The target is a transposase from Betaproteobacteria, possibly just one domain of it: MAGLATIEEFEEDLEALYETHPDVAGLIDALIEELGNDEDYLQTLLDDVPKWHFMYQPAFEFKLFSEARKSNRSIYSLKLYDLDGSKIPFRVFVTYDRAVNEYLVLSVQPRKTCYDTSTADYRDLCDRYDRLNIFAH

The starting binder is a 117-residue nanobody: QVQLVESGGGLVQAGGSLRLSCAASGITKGIYSYAWYRQDPGKQRALVARIRNTGNTDYDDSVKGRFTISRDNAKNTVHLQMNSLKPEDTAVYYCNAAKILSRKQYWGQGTQVTVSS

Modelled complex:
């Protein structure tokens, strides 16, 4: 059965986000809690046509971070939406450990800079991924 | 599956106070917001007050300064303290809960508030 867990560095990111953007932090917190208890949703995230694709107003879109894949890292981003459909200006990054069938939540970063591979934030994300020692694909 | 049960409604004179309570049970993990709505005869439900899982609140302009929404996470309860009540506050009040991932909303069966002049 597919599971969901967070790493300590993500929990630190979330704690910091509570201080600066509490409504965003609360949304992410509730989303991760609900997703972690939804085995059907988790089992379909990597399907060719995943569950969120059919939803009228999904809570997120789940996408491969293609620049990380060029360096042999399988990292995905969640593009988040509030209840009214408005975009949340942050991204949540996750990876999938197929050996134990578990998604791992790695970080939350501002949308504006999160895909810029020249940043310290990108290098930190890669370091978090690399320390997990999971299969790269 | 979230079940919501309201209590605390009744008849009160203008200028009085009531405290509505909403007990949540079932699978309450992942609830993003709780709210109170009101419904007048022949009308759609209208938002009165909302509280997010962070404690941030929203109020309809007509109740601002008179009503206070709060939550007690330990007891899974939400309250609406209604002060300085007016006859126009007369309505059925509904508790609401919403989850962010599933987009589901849950409703109680409502509690009547009647404010006499």
């Amino acid at each position: 059965m597919a599971g969901l867990a967070t790493i300590e560095e993500f929990e630190e990111d979330l704690e910091a986000l509570y201080e600066t953007h509490p409504d965003v932090a609360g949304l992410i917190d509730a989303l991760i809690e609900e997703l972690g208890n939804d085995e059907d949703y988790l089992q379909t995230l990597l399907d060719d046509v995943p569950k969120w694709h059919f939803m009228y107003q999904p809570a997120f879109e789940f996408k491969l971070f293609s620049e990380a894949r060029k360096s042999n890292r399988s990292i995905y981003s969640l593009k988040l939406y509030d209840l009214d459909g408005s975009k949340i200006p942050f991204r949540v990054f996750v990876t999938y450990d197929r050996a134990v069938n578990e998604y791992l939540v790695l970080s939350v970063q501002p949308r504006k800079t999160c895909y810029d591979t020249s940043t310290a934030d990108y290098r930190d994300l890669c370091d978090r991924y690399d320390r997990l020692n999971i299969f790269a694909h | 599956q979230v079940q919501l049960v309201e209590s605390g409604g009744g008849l009160v004179q203008a200028g009085g106070s009531l405290r509505l309570s909403c007990a949540a049970s079932g699978i309450t993990k992942g609830i993003y917001s709780y709210a109170w709505y009101r419904q007048d005869p022949g009308k759609q439900r209208a938002l009165v007050a909302r509280i997010r899982n962070t404690g941030n609140t929203d109020y309809d302009d007509s109740v601002k300064g008179r009503f206070t929404i709060s939550r007690d996470n330990a007891k899974n309860t939400v309250h609406l303290q209604m002060n300085s009540l007016k006859p126009e506050d007369t309505a059925v009040y509904y508790c609401n809960a919403a989850k962010i991932l599933s987009r589901k909303q849950y409703w109680g069966q409502g509690t009547q508030v009647t404010v006499s002049s």

The site combines a helical face of the target, running from Asp23 through Leu27 and Leu31 to Glu34 and Tyr41, with nearby loops around Ala59 and Leu83. The nanobody's CDR2 sits by Asp23, CDR1 lies along the helix, and CDR3 reaches between helix and loops. Numbering is sequential along each chain, with no antibody scheme. All structures and binding effects here are computed predictions, not experimental findings.

Does p.Arg103Gly damage the interface? In CDR3, Arg103 hydrogen-bonds to the backbone of target Gln57, Pro58 and Asp82 and rests against Ala59 and Leu83. Yes, predicted binding suffers. Glycine makes no lasting contact, and neighbouring Ile100 loses touch with target Ala30 and Asp82. The long arginine probably ties CDR3 to the target's loops, so it stays.

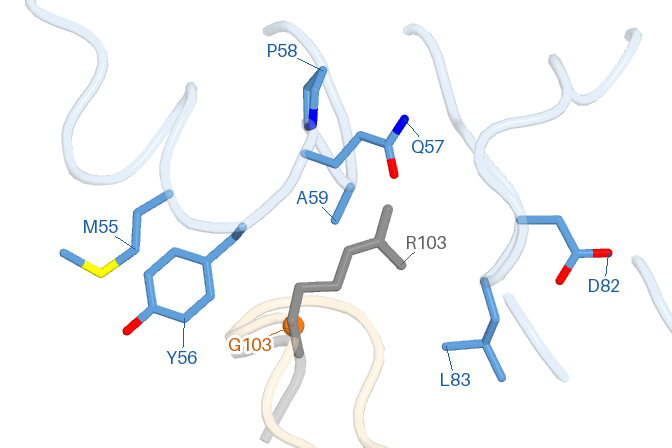
p.Arg103Gly near target Gln57, Pro58 and Asp82, with the old side chain in gray, the new one in orange and target residues in blue. Only one of the repeated predictions is pictured each time, with dashes for its possible hydrogen bonds; the discussion ignores those that don't recur across predictions.

Is the p.Leu101Glu variant predicted to bind more strongly? Leu101, also in CDR3, nestles among target Leu31, Glu34, Leu35, Tyr41 and Phe60, with a backbone hydrogen bond to Glu34. No, it appears to bind far more weakly. No reliable bound arrangement emerges, plausibly because a negative charge is unwelcome in a greasy pocket with an acidic rim.

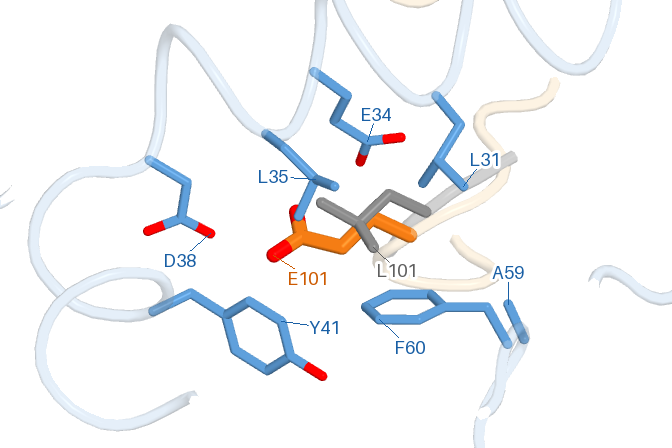
p.Leu101Glu with target Leu31, Glu34, Leu35, Tyr41 and Phe60.

Is p.Asn56Ser bad news for binding? Asn56 in CDR2 leans on target Asp23 and hydrogen-bonds to it. No, the prediction is good news, and this becomes the current lead. Serine keeps the hydrogen bond while giving up the extra contact. A compact hydroxyl may simply fit beside the carboxylate more easily.

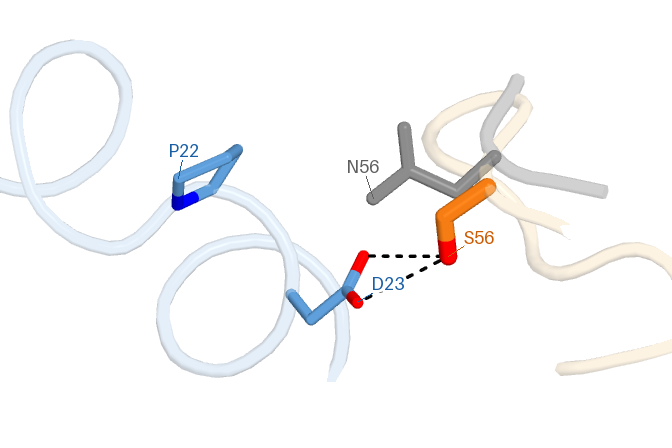
p.Asn56Ser beside target Pro22 and Asp23.

Is the p.Lys29Arg variant a stronger binder than the current lead? Lys29 in CDR1 lies against target Glu33. No, the two are predicted to be about equivalent. Arginine keeps that contact and adds a salt bridge to Glu33, but such pairs often gain little when water competes for both charges. The lead keeps its lysine.

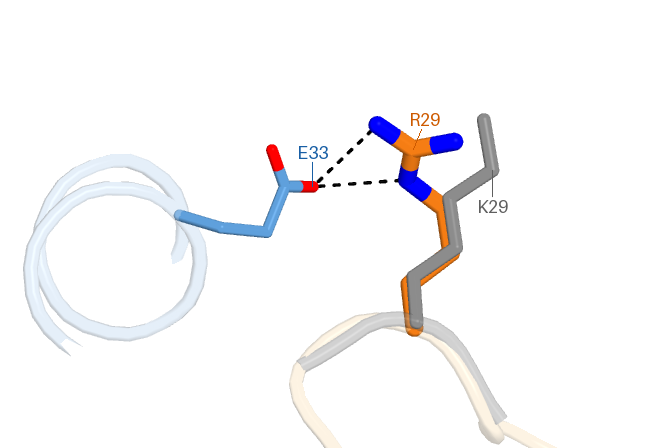
p.Lys29Arg beside target Glu33.

Are p.Lys29Gln, p.Asn53Ser and p.Ser56Tyr worth making together? Lys29 touches target Glu33, Asn53 in CDR2 hydrogen-bonds to the backbone of target Gly26, and Ser56 bonds to target Asp23. Probably not, as predicted binding falls steeply. Gln29 and Ser53 only graze the helix, Tyr56 rests on target Pro22, and the binder's Thr54 also loses its bond to Asp23. A new salt bridge from binder Arg52 to target Asp82 does not compensate. The lost CDR2 hydrogen bonds are a likely cause, though no single replacement can be blamed.

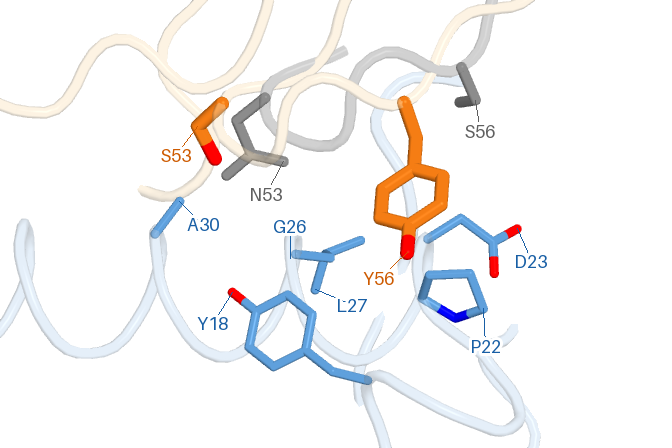
p.Asn53Ser and p.Ser56Tyr near target Pro22, Asp23 and Gly26.

Do p.Gly30Gln, p.Leu101Phe and p.Arg103Leu harm the interface? Gly30 in CDR1 just brushes the target helix, Leu101 fills the pocket, and Arg103 bonds to the target's loop backbone. Yes, binding is predicted to suffer. Gln30 meets target Glu33, Glu34 and Asn37, Phe101 reaches further to Leu27 and Leu80, and Leu103 touches only Gln57. The binder shifts, and its Thr54 and Ser56 both let go of target Asp23. The new contacts seem to come at the expense of established hydrogen bonds.

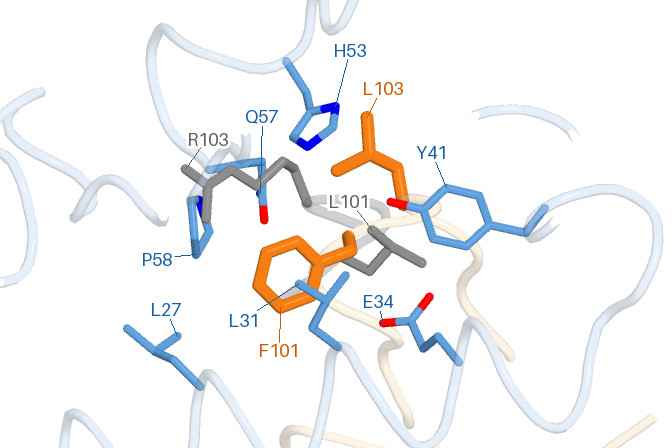
p.Leu101Phe and p.Arg103Leu among target Leu27, Leu31, Tyr41 and Gln57.

Is a variant with p.Ser56Asp, p.Ile100Tyr and p.Leu101Phe expected to bind more tightly? Ser56 bonds to target Asp23, while Ile100, next to the pocket-filling Leu101, covers target Leu27, Leu31 and Leu83 and bonds through its backbone to Glu34. No, it appears to bind much more weakly. Asp56 has no stable partner, perhaps repelled by Asp23. The rings find new contacts, including hydrogen bonds from Tyr100 to the backbone of target Tyr81 and Asp82, but both lose their backbone bonds to Glu34. The binder moves and its Tyr32 leaves the helix, suggesting the pair may be too bulky.

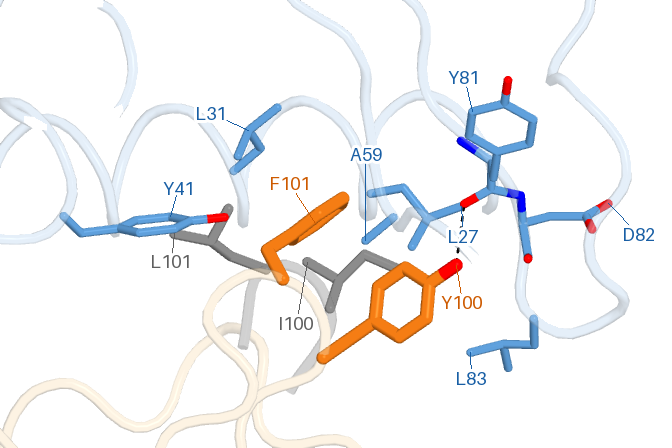
p.Leu101Phe and p.Ile100Tyr among target Leu27, Leu31, Tyr41, Tyr81 and Asp82.

Would p.Asn53Ser, p.Ser56Tyr and p.Ser102Phe spell trouble? Asn53 and Ser56 hold target Gly26 and Asp23, and Ser102 in CDR3 bonds to target Glu34 through both backbone and side chain. Yes, the predicted news is bad. Ser53 hardly reaches Gly26, Tyr56 only leans on Asp23, and Phe102 settles against target Tyr41, Tyr56 and Pro58. All three give up their hydrogen bonds, which may outweigh the added surface and a new backbone bond between binder Leu101 and target Ala59.

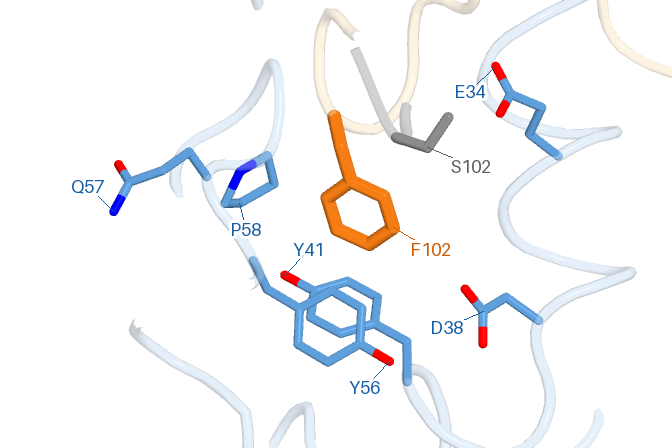
p.Ser102Phe near target Glu34, Tyr41, Tyr56 and Pro58.

Does p.Leu101Asn make a stronger binder than the current lead? The leucine it replaces sits among target Leu31, Leu35, Tyr41 and Phe60. No, it is predicted to be far weaker. Asparagine keeps the backbone bond to Glu34 and most of the same neighbours, but no longer reaches Phe60. Since it is close to leucine in size, the likely problem is burying a polar amide among nonpolar groups.

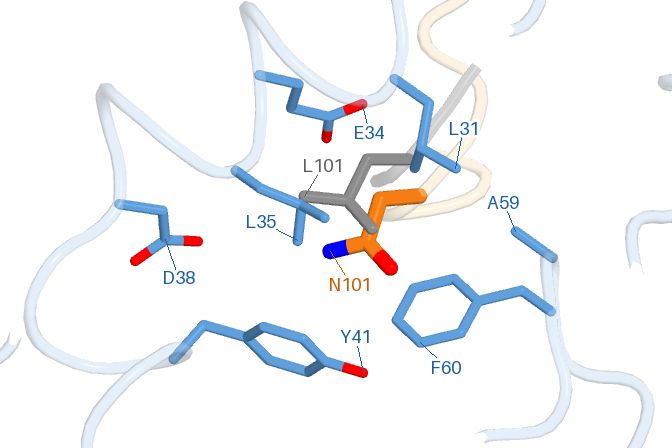
p.Leu101Asn with target Leu31, Leu35, Tyr41 and Phe60.

What about p.Thr54Asn, is it worth it? Thr54 in CDR2 hydrogen-bonds to target Asp23. Probably not, since binding is predicted to fall. Asparagine keeps that bond, adds one to the backbone of target Pro22 and touches Tyr18. The contacts do not explain the loss, and threonine stays.

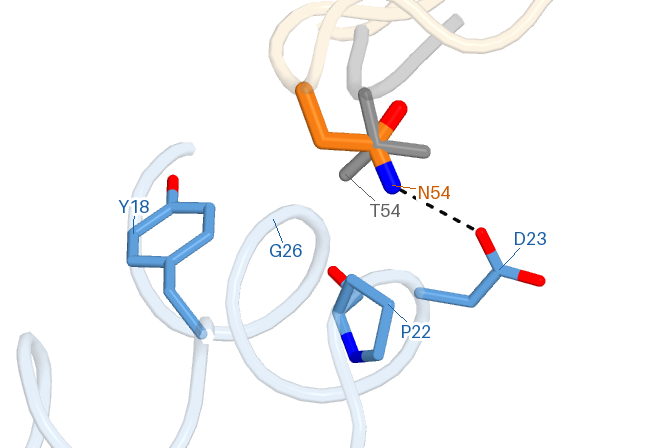
p.Thr54Asn near target Tyr18, Pro22 and Asp23.

Does p.Leu101Arg hurt the interface? Leu101 occupies the nonpolar pocket, with target Glu34 at its edge. Yes, predicted binding suffers badly. Arginine keeps all of leucine's partners and even forms salt bridges with target Glu34 and Asp38. Those apparently cannot repay the cost of drawing a charged group out of water and into this pocket.

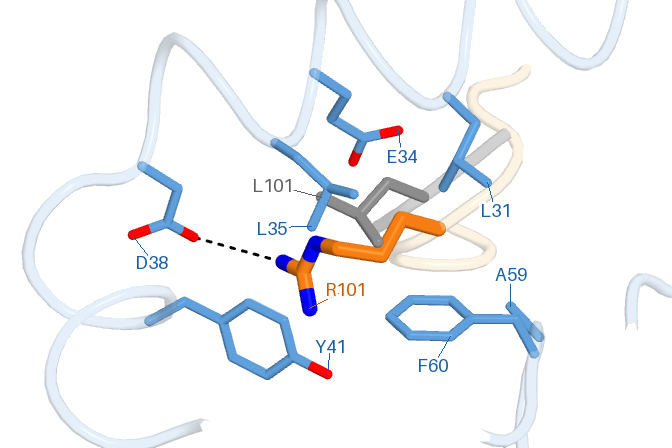
p.Leu101Arg with target Leu31, Glu34, Asp38, Tyr41 and Phe60.

Are p.Ser56Glu, p.Ile100Pro and p.Leu101Ile predicted to strengthen binding? Ser56 bonds to target Asp23, while Ile100 and Leu101 cover the target's leucines and bond through their backbones to Glu34. No, the variant appears far weaker, and has no dependable bound structure. Glutamate could repel Asp23, proline has no backbone NH to donate, and isoleucine branches differently from leucine, but their effects cannot be separated here.

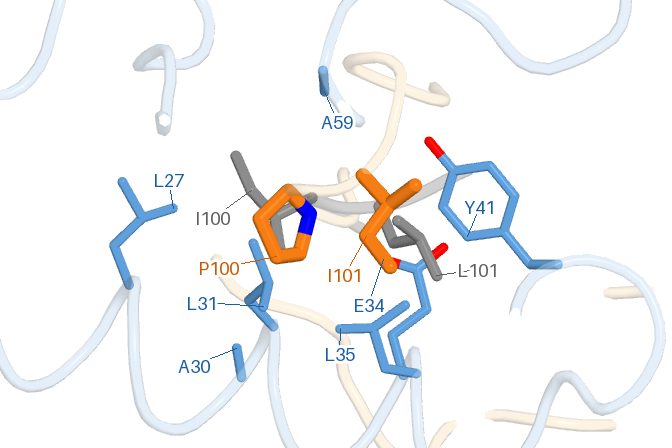
p.Leu101Ile and p.Ile100Pro near target Leu27, Leu31, Glu34 and Tyr41.

Is p.Ser56Leu bad news? The serine's contribution is its hydrogen bond to target Asp23. Yes, binding is expected to weaken. Leucine touches Asp23 but cannot bond to it, and binder Thr54 loses its own bond there, although binder Arg52 gains a salt bridge to target Asp82. This supports the idea that position 56 wants a small polar partner for the aspartate.

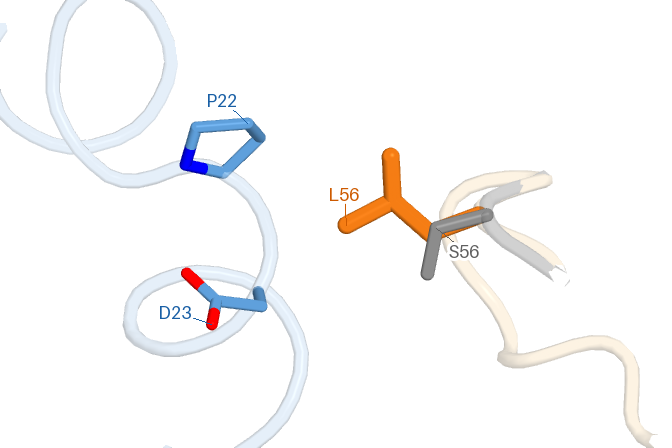
p.Ser56Leu beside target Pro22 and Asp23.

Do p.Ser56Gly, p.Ile100Val and p.Arg103Gln beat the current lead? The original residues hold, respectively, target Asp23, the Leu27, Leu31 and Leu83 patch, and the backbone of Gln57 and Asp82. No, the variant is predicted to be much weaker. Gly56 loses contact, Val100 falls short of Leu83, and Gln103 touches only Ala59. Each side chain is shorter than before, and the losses probably add up.

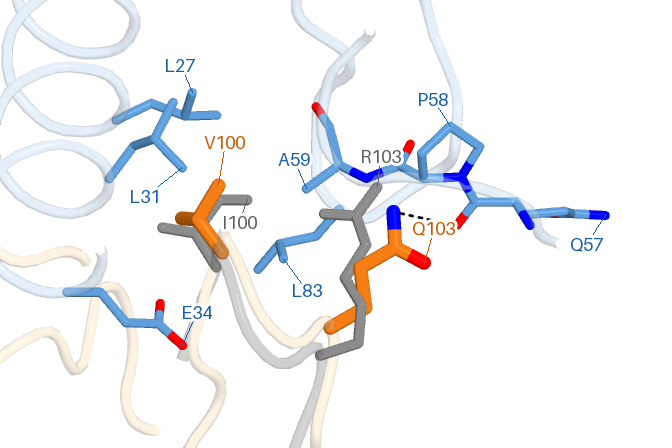
p.Ile100Val and p.Arg103Gln near target Leu27, Leu31, Ala59 and Leu83.

Is it worth combining p.Gly30Asn, p.Leu101Lys and p.Arg103Asn? Gly30 skims the target helix, Leu101 sits in the pocket, and Arg103 grips the target's loops. Probably not, as a large drop is predicted. No trustworthy complex forms. A charge at 101 and the loss of Arg103 each hurt on their own in earlier rounds, so both are suspects, while the part played by Asn30 is unknown.

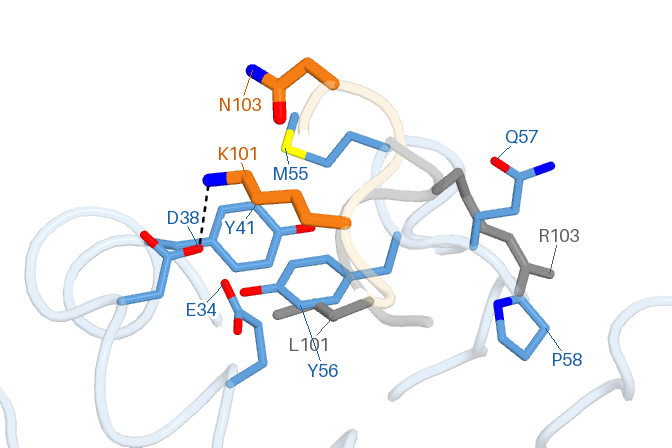
p.Leu101Lys and p.Arg103Asn near target Glu34, Asp38, Tyr41 and Gln57.

Does p.Lys99Phe damage the interface? Lys99 in CDR3 lies against target Glu34 without forming a salt bridge. No, it likely benefits binding in the model, and the variant becomes the current lead. Phenylalanine touches the same Glu34, while binder Tyr32 loses contact with target Gly26. The contacts give no clear reason for the gain, though the ring might help support the CDR3 loop.

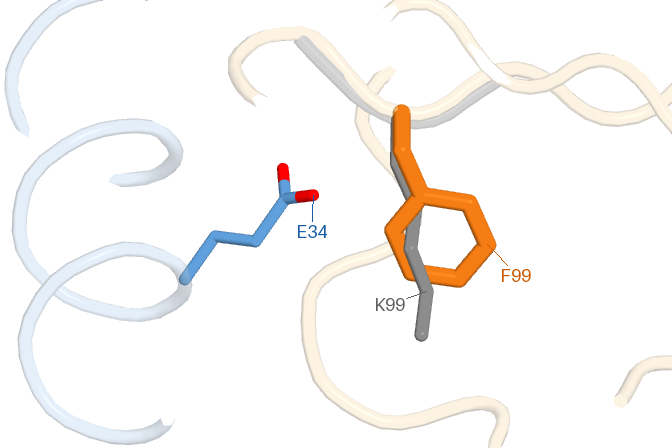
p.Lys99Phe beside target Glu34.

Is a variant with p.Ile31Pro, p.Ile100Leu and p.Ser102Arg predicted to bind more strongly? Ile31 in CDR1 has no regular target partner, Ile100 covers target Leu27, Ala30, Leu31, Asp82 and Leu83, and Ser102 bonds to target Glu34. Yes, it appears to bind more strongly, and all three are carried forward. Pro31 also stays clear of the target, and Leu100 keeps the nonpolar contacts and the backbone bond to Glu34. Arg102 trades its Glu34 bonds for a salt bridge with target Asp38 and contact with Tyr41, despite the like charge of target Lys51 nearby. The salt bridge may help, or proline may stiffen CDR1, but no replacement is tested alone.

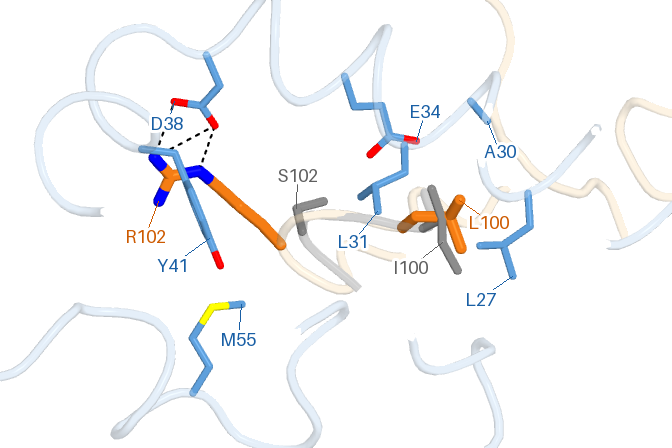
p.Ile100Leu and p.Ser102Arg among target Leu27, Leu31, Glu34, Asp38 and Tyr41.

That variant is the best overall. It carries p.Ile31Pro, p.Asn56Ser, p.Lys99Phe, p.Ile100Leu and p.Ser102Arg, and is predicted to bind far better than the starting nanobody, with a confidently modelled interface: QVQLVESGGGLVQAGGSLRLSCAASGITKGPYSYAWYRQDPGKQRALVARIRNTGSTDYDDSVKGRFTISRDNAKNTVHLQMNSLKPEDTAVYYCNAAFLLRRKQYWGQGTQVTVSS

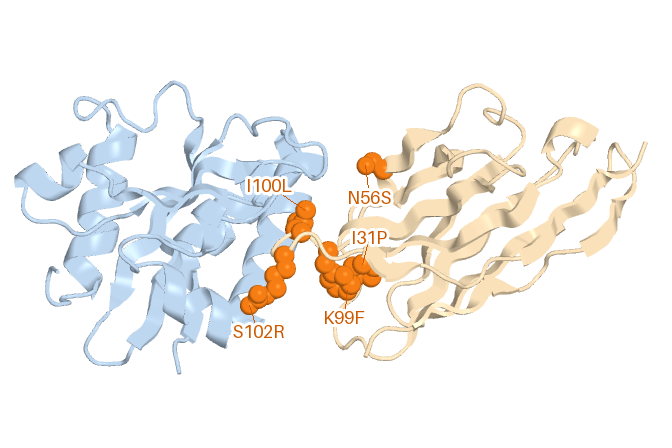
The final complex, with the target in pale blue, the binder in pale orange and side chains that differ from the start as orange spheres.

So what does this target want? The predictions favor a nonpolar CDR3 core: leucine at 101 in the pocket of target Leu31, Leu35, Tyr41 and Phe60, and leucine or isoleucine at 100 across target Leu27 and Leu83, both with backbone bonds to Glu34. Around that core they favor arginine at 103 to hold the target's loop backbone and phenylalanine at 99. Arginine at 102, facing target Asp38, and proline at 31 are supported only as part of a set with Leu100.

In CDR2, they favor small hydroxyl side chains at 54 and 56 for target Asp23, and the best design retains Asn53 against the Gly26 backbone. Lysine and arginine do about equally well at 29.

The predictions argue against polar or charged side chains at 101, a greasy one at 56, and removing the arginine at 103. Aromatic rings at 100 or 101 and acids at 56 also look risky, though they appear only in combinations. Extra contacts alone are a poor guide here, since several variants gain them and are still predicted to bind less well.